# PqqD family protein from Lachnospiraceae: nanobody design notes

Target, PqqD family protein (possibly one domain of it), numbered sequentially: MSKYLNSDGYQREKKKYRIKPGYILREIAGEYVIVPVGAESKSPLENTVMAPNGSAVFIWKHFEEPSTLEDVVVQGMLEYDVTEDRMRRSVENFVTDALNYKILEEVE

Starting nanobody, numbered sequentially: QVQLVESGGGLVQVGGSLRLSCVVSGSVPDDPQTGWYRQAPGKRREMVADISLSSILIYAGSVKGRFTISRDNAKKTSYLQMNNVKPEDTGVYYCRLVLDKDYWGQGTQVTVSS

Folding the sequences together gives this model.
């Protein structure tokens, strides 16, 4: 059993996250760009351009619906030939970045 | 300890190109969050380009399509390629490295002249 405590010891693994409404992933000339849409979407990304790489694009797509970090790690291990530790680090880094830039939100 | 040294600044004509380098000394993990910031006289230091913790490339809208950030982990170096420079790009450019805290270089001056 993972060490997921119900009170103050629980990590991000049990919580569900999703890409905030108002952000889409757009492909331009073989490159991906995160694009804010809708005038009501406020973020630190106003007047910035973000270009995720291939693994970040994969993780993004699995957060388009509410998902836990563990669910995305499992999906990543099915898609890529990598260790659980490496996949988990990639998902954790993505969630940290996306929360910091306010393009991901916690849901339940 | 960790030190950052910028180089490559100088005088460049409008529409010209310049490449800035930031060499990191000391013990640094692979793929750290790193970026380039600039400060013009009388203005706040602003982000120009960043490589996020998950390796997402982030650009200020004012430089999108003209500047490119990249890094070479083997050389512990990040780069800012500045193309089609404009007078408003004039300023002191600082590299930033995010580890246990923010590390900054001393800056390199870029002056765009007509």
């Amino acid at each position: 059993m993972s060490k997921y405590l119900n009170s103050d010891g629980y990590q991000r693994e049990k919580k569900k996250y999703r890409i905030k409404p108002g952000y889409i992933l757009r492909e331009i000339a073989g490159e991906y760009v995160i694009v804010p849409v809708g005038a009501e979407s406020k973020s630190p990304l106003e007047n910035t351009v973000m270009a995720p790489n291939g693994s970040a694009v994969f993780i993004w797509k699995h957060f388009e619906e509410p998902s836990t970090l563990e669910d995305v790690v499992v999906q990543g291990m099915l898609e890529y030939d990598v260790t659980e530790d490496r996949m988990r680090r990639s998902v954790e880094n993505f969630v940290t970045d996306a929360l910091n830039y306010k393009i991901l939100e916690e849901v339940e | 300890q960790v030190q950052l040294v910028e180089s490559g600044g100088g005088l460049v004509q409008v529409g010209g190109s310049l490449r800035l380098s930031c060499v990191v000394s000391g013990s640094v993990p692979d793929d750290p969050q790193t970026g380039w910031y600039r400060q013009a006289p009388g203005k706040r230091r602003e982000m120009v380009a960043d490589i996020s913790l998950s390796s997402i490339l982030i650009y200020a809208g004012s430089v999108k399509g003209r500047f490119t950030i990249s890094r070479d982990n083997a050389k512990k170096t990040s780069y800012l390629q500045m193309n089609n420079v404009k007078p408003e790009d004039t300023g002191v450019y600082y590299c930033r490295l995010v580890l246990d805290k923010d590390y900054w270089g001393q800056g390199t001056q870029v002056t765009v002249s007509s």

Every structure and every binding outcome described here comes from computation, not from a laboratory measurement.

## 1. L to T at position 53

The first edit is L to T at position 53 of the binder, in CDR2. In the starting design, L53 lies against N93 and T96 of the target, and its backbone hydrogen-bonds to the target's D97. The edit swaps a nonpolar side chain for a smaller, polar one.

T53 ranks worse in the prediction, so the starting design remains the current lead. The new side chain hydrogen-bonds to N93 and still rests against it, but the contacts with T96 and D97 are gone. Nearby, the binder's S55 gains a backbone-backbone hydrogen bond with N53 of the target, while I56 trades M50 for F94. A likely reason for the result is that the shorter T gives up more contact than its one new hydrogen bond returns.

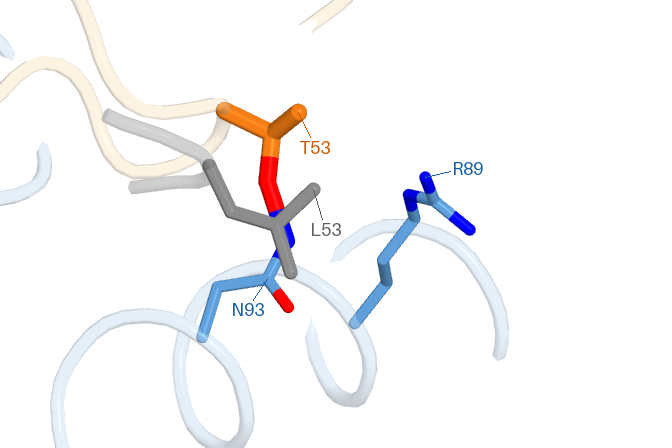
L to T at position 53, with the old binder laid onto the new pose: old side chain gray, new one orange, and target residues R89 and N93 blue. Here and below, any dashes link polar atoms that lie close in one sampled model; the text goes by what most predictions agree on, which may be fewer bonds.

## 2. S to I at position 52

One residue earlier in CDR2, S52 of the binder hydrogen-bonds to the target's D97. This round's edit is S to I at position 52, replacing a small polar side chain with a larger, nonpolar one.

The edit is predicted to impair binding severely, and S52 stays. The model finds no placement of the complex that can be trusted, so there are no new contacts to read. Chemistry offers one plausible contribution: the side chain of I cannot form a hydrogen bond, so it cannot replace the one S makes to D97.

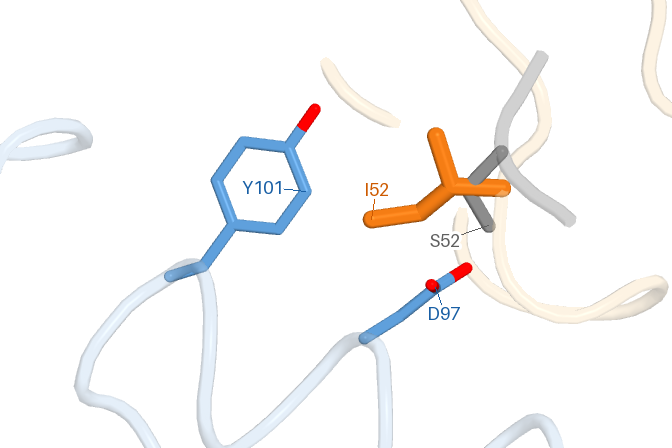
S to I at position 52, shown with target residues D97 and Y101.

## 3. D to N at position 50

D50 sits at the start of CDR2 and makes only marginal contact with Y101 of the target. The edit, D to N at position 50, removes a negative charge while keeping the side chain nearly the same size.

This one ranks level with the current lead in the prediction, and the lead is left unchanged. N50 grazes Y101 just as D50 did. With so little contact before or after, the charge at this position probably matters little in this setting.

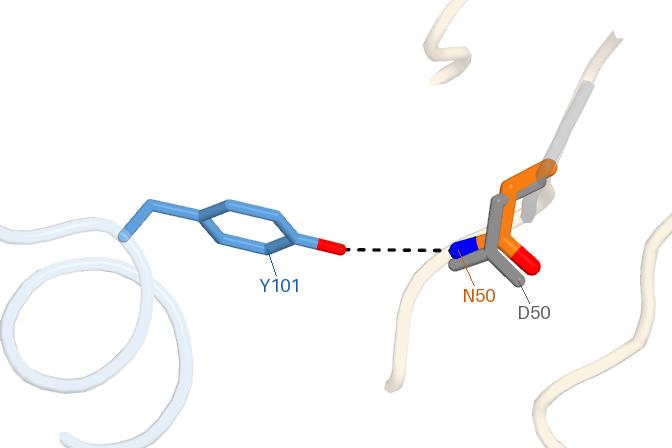
D to N at position 50, shown with target residue Y101.

## 4. L to F at position 53

Position 53 comes up again, this time with an edit from L to F. The lead still has L53 against N93 and T96, with its backbone hydrogen-bonded to D97. F keeps the nonpolar character but adds a bulky aromatic ring.

Predicted binding falls sharply, and L53 is kept. As with I at position 52, the modelled complex has no reliable arrangement, so the contacts cannot explain the drop. The larger ring may simply be hard to accommodate here, though that is only an inference from its size.

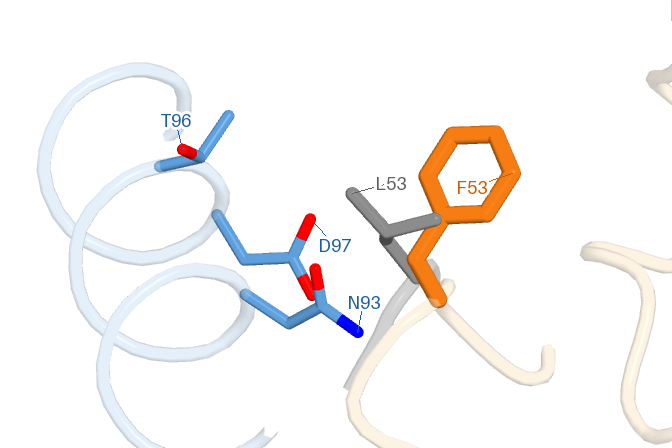
L to F at position 53, shown with target residues N93, T96 and D97.

## 5. Y to W at position 59

Toward the end of CDR2, Y59 pairs with the target's V49 through a backbone-backbone hydrogen bond. The edit is Y to W at position 59, from one aromatic side chain to a larger one.

The computed ranking barely moves, and the current lead keeps Y59. W59 retains the backbone pairing with V49, and its side chain now also touches V49 and A51. That added nonpolar contact seems to bring no clear predicted benefit.

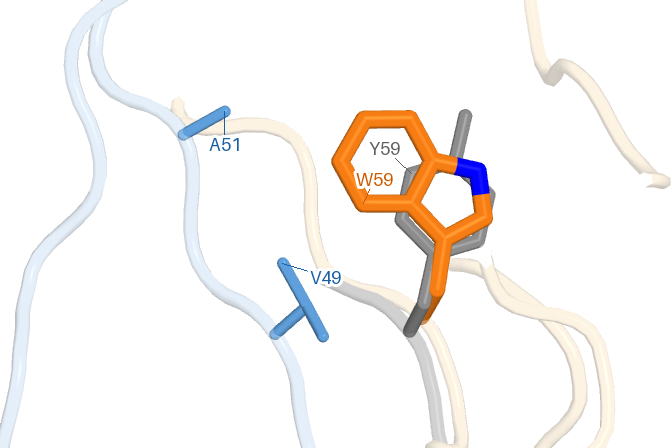
Y to W at position 59, shown with target residues V49 and A51.

## 6. D to E at position 30 and D to Y at position 50

Two edits arrive together: D to E at position 30, in CDR1, and D to Y at position 50, in CDR2. In the lead, D30 has no lasting contact with the target and D50 only skims Y101. The first edit lengthens an acidic side chain; the second replaces an acid with a large aromatic.

The pair is predicted to improve binding, and both edits are carried forward. E30 forms a salt bridge with the target's R89, while Y50 has no stable contact. The opposite charges of E30 and R89 offer a reasonable explanation, but the edits were not tested separately, so the gain cannot be assigned to either one.

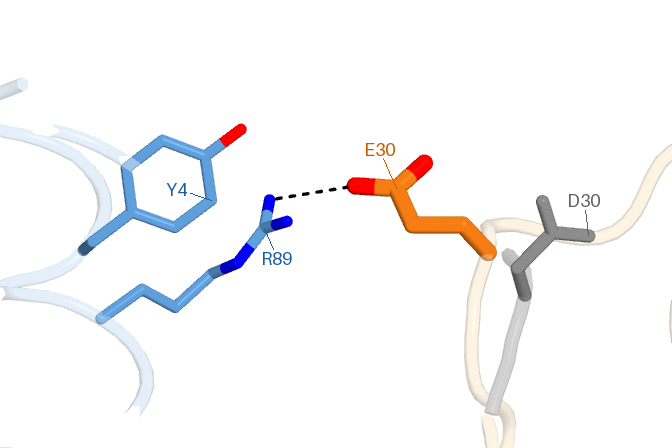
D to E at position 30, shown with target residues Y4 and R89.

## 7. S to K at position 52 and I to V at position 58

This round also joins two CDR2 edits: S to K at position 52 and I to V at position 58. S52 hydrogen-bonds to D97 of the target, and I58 lies against M50 and Y101.

Together they rank far worse by prediction, and neither is kept. K52 touches D97 without the former hydrogen bond, and V58 contacts T48 and M50 but no longer Y101. L53 of the binder also loses T96 and its backbone hydrogen bond to D97, although S55 and L57 both pick up contacts with N53. The disturbed contacts around D97 may account for the loss, but this round alone cannot say which edit is responsible.

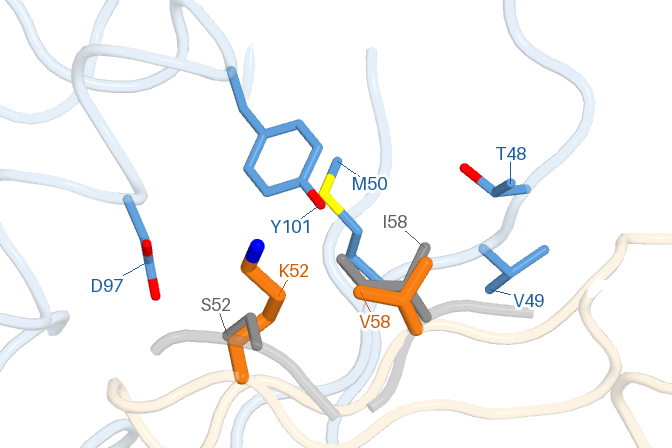
S to K at position 52 and I to V at position 58, shown with target residues T48, V49, M50, D97 and Y101.

## 8. L to Q at position 53

In the current lead, which carries E30 and Y50, L53 still sits against N93 and T96 and hydrogen-bonds to D97 through its backbone. The edit is L to Q at position 53, giving a side chain that is polar yet fairly long.

Q53 ranks better in the prediction and joins the lead. It touches N93 and D97 and hydrogen-bonds to D97. Elsewhere, S55 pairs backbone to backbone with the target's N53, L57 reaches N53, and the binder's K64 forms a salt bridge with E31. A polar side chain long enough to engage D97 probably suits this spot, though the changes around it may contribute too.

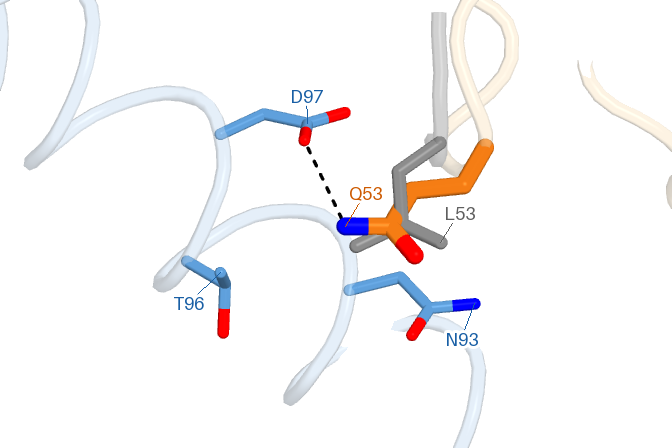
L to Q at position 53, shown with target residues N93, T96 and D97.

## 9. Q to I at position 53

The next edit is Q to I at position 53, testing a nonpolar side chain where Q53 now contacts N93 and D97 and hydrogen-bonds to D97.

I53 is predicted to impair binding, so Q53 stays in the lead. The new side chain keeps N93 but loses D97 altogether, and the backbone pairing between S55 and the target's N53 disappears. The likely cause is that I, being nonpolar, cannot replace the hydrogen bond Q makes.

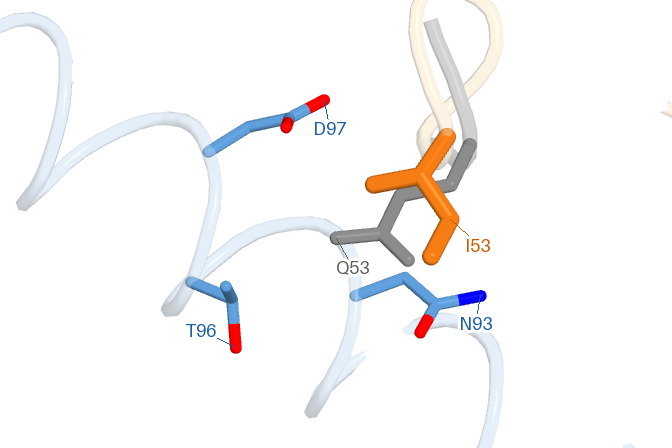
Q to I at position 53, shown with target residues N93, T96 and D97.

## 10. L to K at position 57

L57, in the later part of CDR2, forms a backbone-backbone hydrogen bond with the target's A51, and its side chain rests on A51 and N53. The edit is L to K at position 57, putting a positive charge in place of a nonpolar group.

The predicted loss is large, and L57 is retained. K57 keeps the backbone bond to A51, but its side chain contacts neither A51 nor N53, and S55 loses its pairing with N53. A charged side chain is probably a poor substitute for L beside A51.

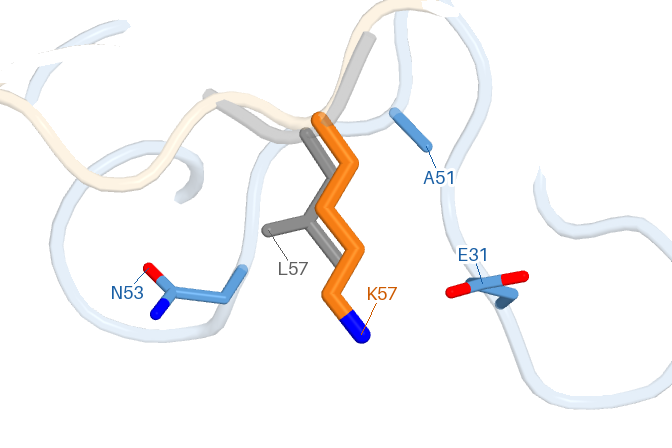
L to K at position 57, shown with target residues E31, A51 and N53.

## 11. Q to I at position 53 and L to K at position 57

Here the two previous edits are combined: Q to I at position 53 and L to K at position 57. The lead has Q53 hydrogen-bonded to D97, and L57 lying on A51 and N53 as well as pairing with A51 through the backbone.

The combination ranks far worse in the prediction, and the lead does not change. I53 touches N93 and D97 without a hydrogen bond. K57 keeps its backbone bond and some contact with A51, but not N53, and the S55 pairing is lost again. Each edit was also predicted to be unfavorable alone, so the two probably do not compensate for each other.

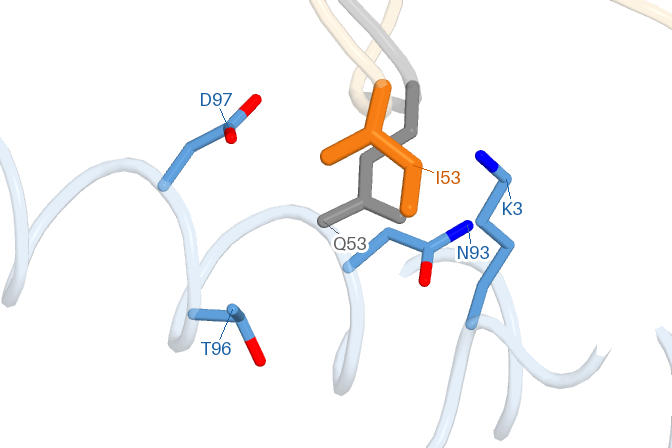
Q to I at position 53, shown with target residues K3, N93, T96 and D97.

## 12. L to V at position 57

Position 57 now receives a milder edit, L to V, which stays nonpolar but shortens the side chain. L57 still touches A51 and N53 and shares a backbone-backbone hydrogen bond with A51.

Despite the modest change, predicted binding drops steeply, and L57 remains. V57 preserves the backbone bond and the contact with A51, yet loses N53, while Y59 gains contact with A51. The shorter reach of V may be part of the reason, but so small a shift in contacts does not fully explain so large a drop.

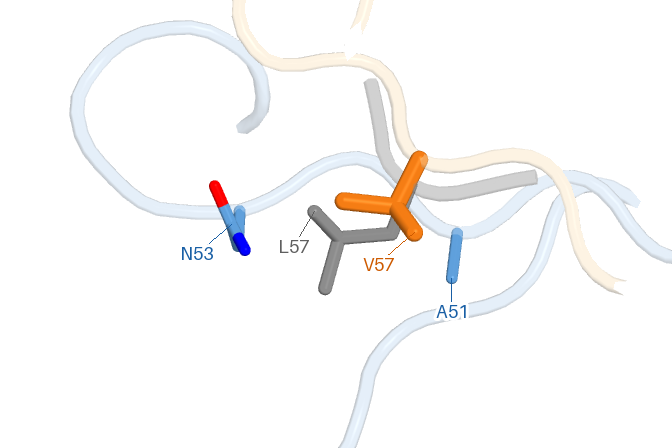
L to V at position 57, shown with target residues A51 and N53.

## 13. Y to W at position 59

An edit seen earlier returns in a new setting: Y to W at position 59, now alongside E30, Y50 and Q53. Y59 is still held to V49 of the target by a backbone-backbone hydrogen bond.

This time W59 ranks far worse by prediction, and Y59 is kept. Its own contacts match those of the earlier attempt: the backbone bond to V49, plus side-chain contact with V49 and A51. What differs is that the salt bridge between K64 and the target's E31 is lost. That lost charge pairing may help explain why the same edit fares differently here.

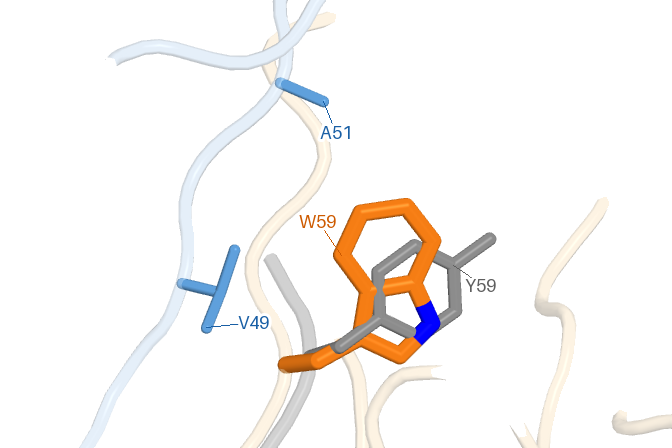
Y to W at position 59, shown with target residues V49 and A51.

## 14. I to V at position 58

I58 now touches L45, T48, M50 and Y101 of the target. The edit is I to V at position 58, a slightly smaller nonpolar side chain, this time without any change at position 52.

On its own, the edit is predicted to improve binding, and V58 enters the lead. It contacts only T48 and M50, but Y50 of the binder gains a hydrogen bond to Y101. That new bond may outweigh the lost contacts. The result also makes K52 the likelier source of the poor showing in the earlier pair, although the rest of the design has changed since then.

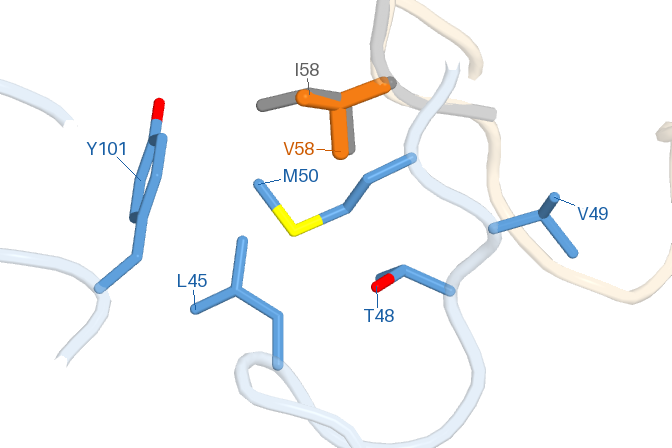
I to V at position 58, shown with target residues L45, T48, V49, M50 and Y101.

## 15. S to L at position 52

The edit is S to L at position 52, where S52 hydrogen-bonds to the target's D97. Once more, a larger nonpolar side chain replaces a small polar one.

L52 ranks worse in the prediction, leaving S52 in place. It lies against D97 and Y101 but no longer hydrogen-bonds to D97. Q53 loses its side-chain packing against D97, S55 loses its pairing with N53, and I56 exchanges Y101 for F94. Nonpolar contact is probably a weak replacement for a hydrogen bond to a charged residue.

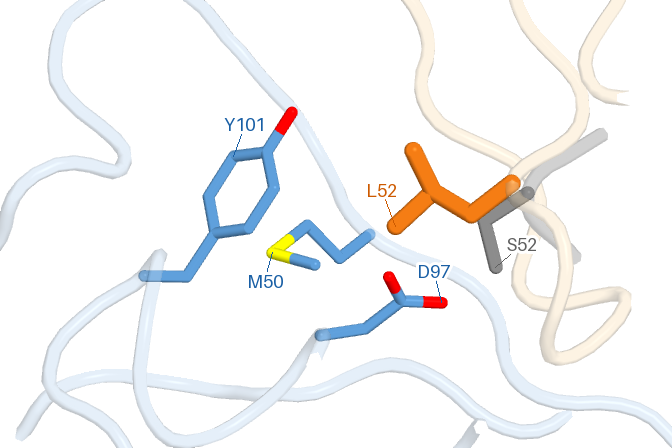
S to L at position 52, shown with target residues M50, D97 and Y101.

## 16. S to L at position 52 and L to K at position 57

Two CDR2 edits are made at once: S to L at position 52 and L to K at position 57. The lead has S52 hydrogen-bonded to D97, and L57 on A51 and N53 with its backbone bond to A51.

The double edit is predicted to impair binding, and neither change is adopted. L52 touches D97 and Y101, while K57 retains only the backbone bond. The hydrogen bond from Y50 to Y101 and the S55 pairing with N53 are also missing. Lost polar contacts at one position and lost nonpolar contacts at the other are both plausible causes.

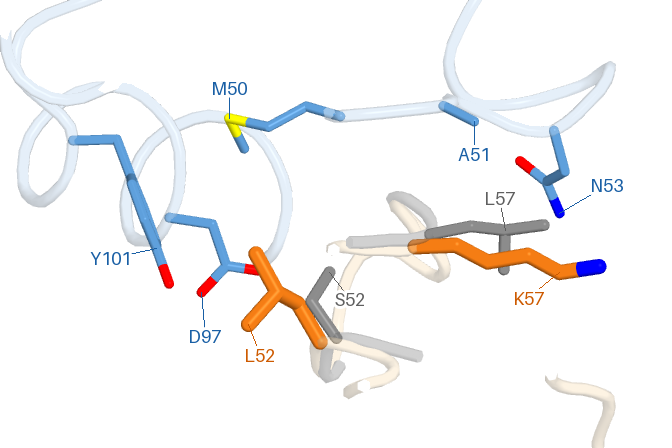
S to L at position 52 and L to K at position 57, shown with target residues M50, A51, N53, D97 and Y101.

## The final design

The best design is the lead from round 14, with E30, Y50, Q53 and V58. It is predicted to bind far better than the starting design.

Final nanobody: QVQLVESGGGLVQVGGSLRLSCVVSGSVPEDPQTGWYRQAPGKRREMVAYISQSSILVYAGSVKGRFTISRDNAKKTSYLQMNNVKPEDTGVYYCRLVLDKDYWGQGTQVTVSS

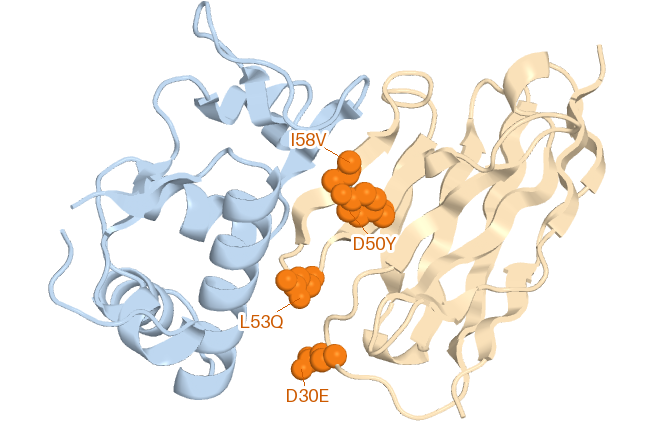
The whole final complex, with the target pale blue, the binder pale orange, and the side chains that differ from the start as orange spheres.

## What this target wants from a binder

The predictions favor a CDR2 that pairs with the target's strand through its backbone and places selected side chains on either side. L57, Y59 and G61 of the binder make backbone-backbone hydrogen bonds to A51, V49 and N47, with S55 adding one to N53. Backbone pairing is not enough, though: K and V at position 57 both keep the bond to A51 and still rank far worse when tried alone. L is the favored side chain there.

Around the target's D97, small or suitably long polar groups do best. S is favored at position 52; I and L rank worse, as does K in its one trial, alongside another edit. At position 53, Q is favored for its hydrogen bond to D97, while T, F and I each rank below the lead they were compared with. Polarity alone is therefore not sufficient. S54, never edited, also hydrogen-bonds to D97.

At position 58, a compact nonpolar V is favored in the later design. Y is the safer choice at position 59, since W is neutral in one setting and strongly unfavorable in another. Acidic residues in CDR1 suit the target's arginines: in the final model, E30 bridges R86 and R89, and D31 bridges R86. The benefit of E30 remains uncertain, because it arrived together with Y50. K64, also unedited, offers a matching positive charge to E31.

The main things to avoid are bulky or nonpolar replacements near D97, a charged or shortened side chain at position 57, and the assumption that an edit will behave the same way once its surroundings have changed.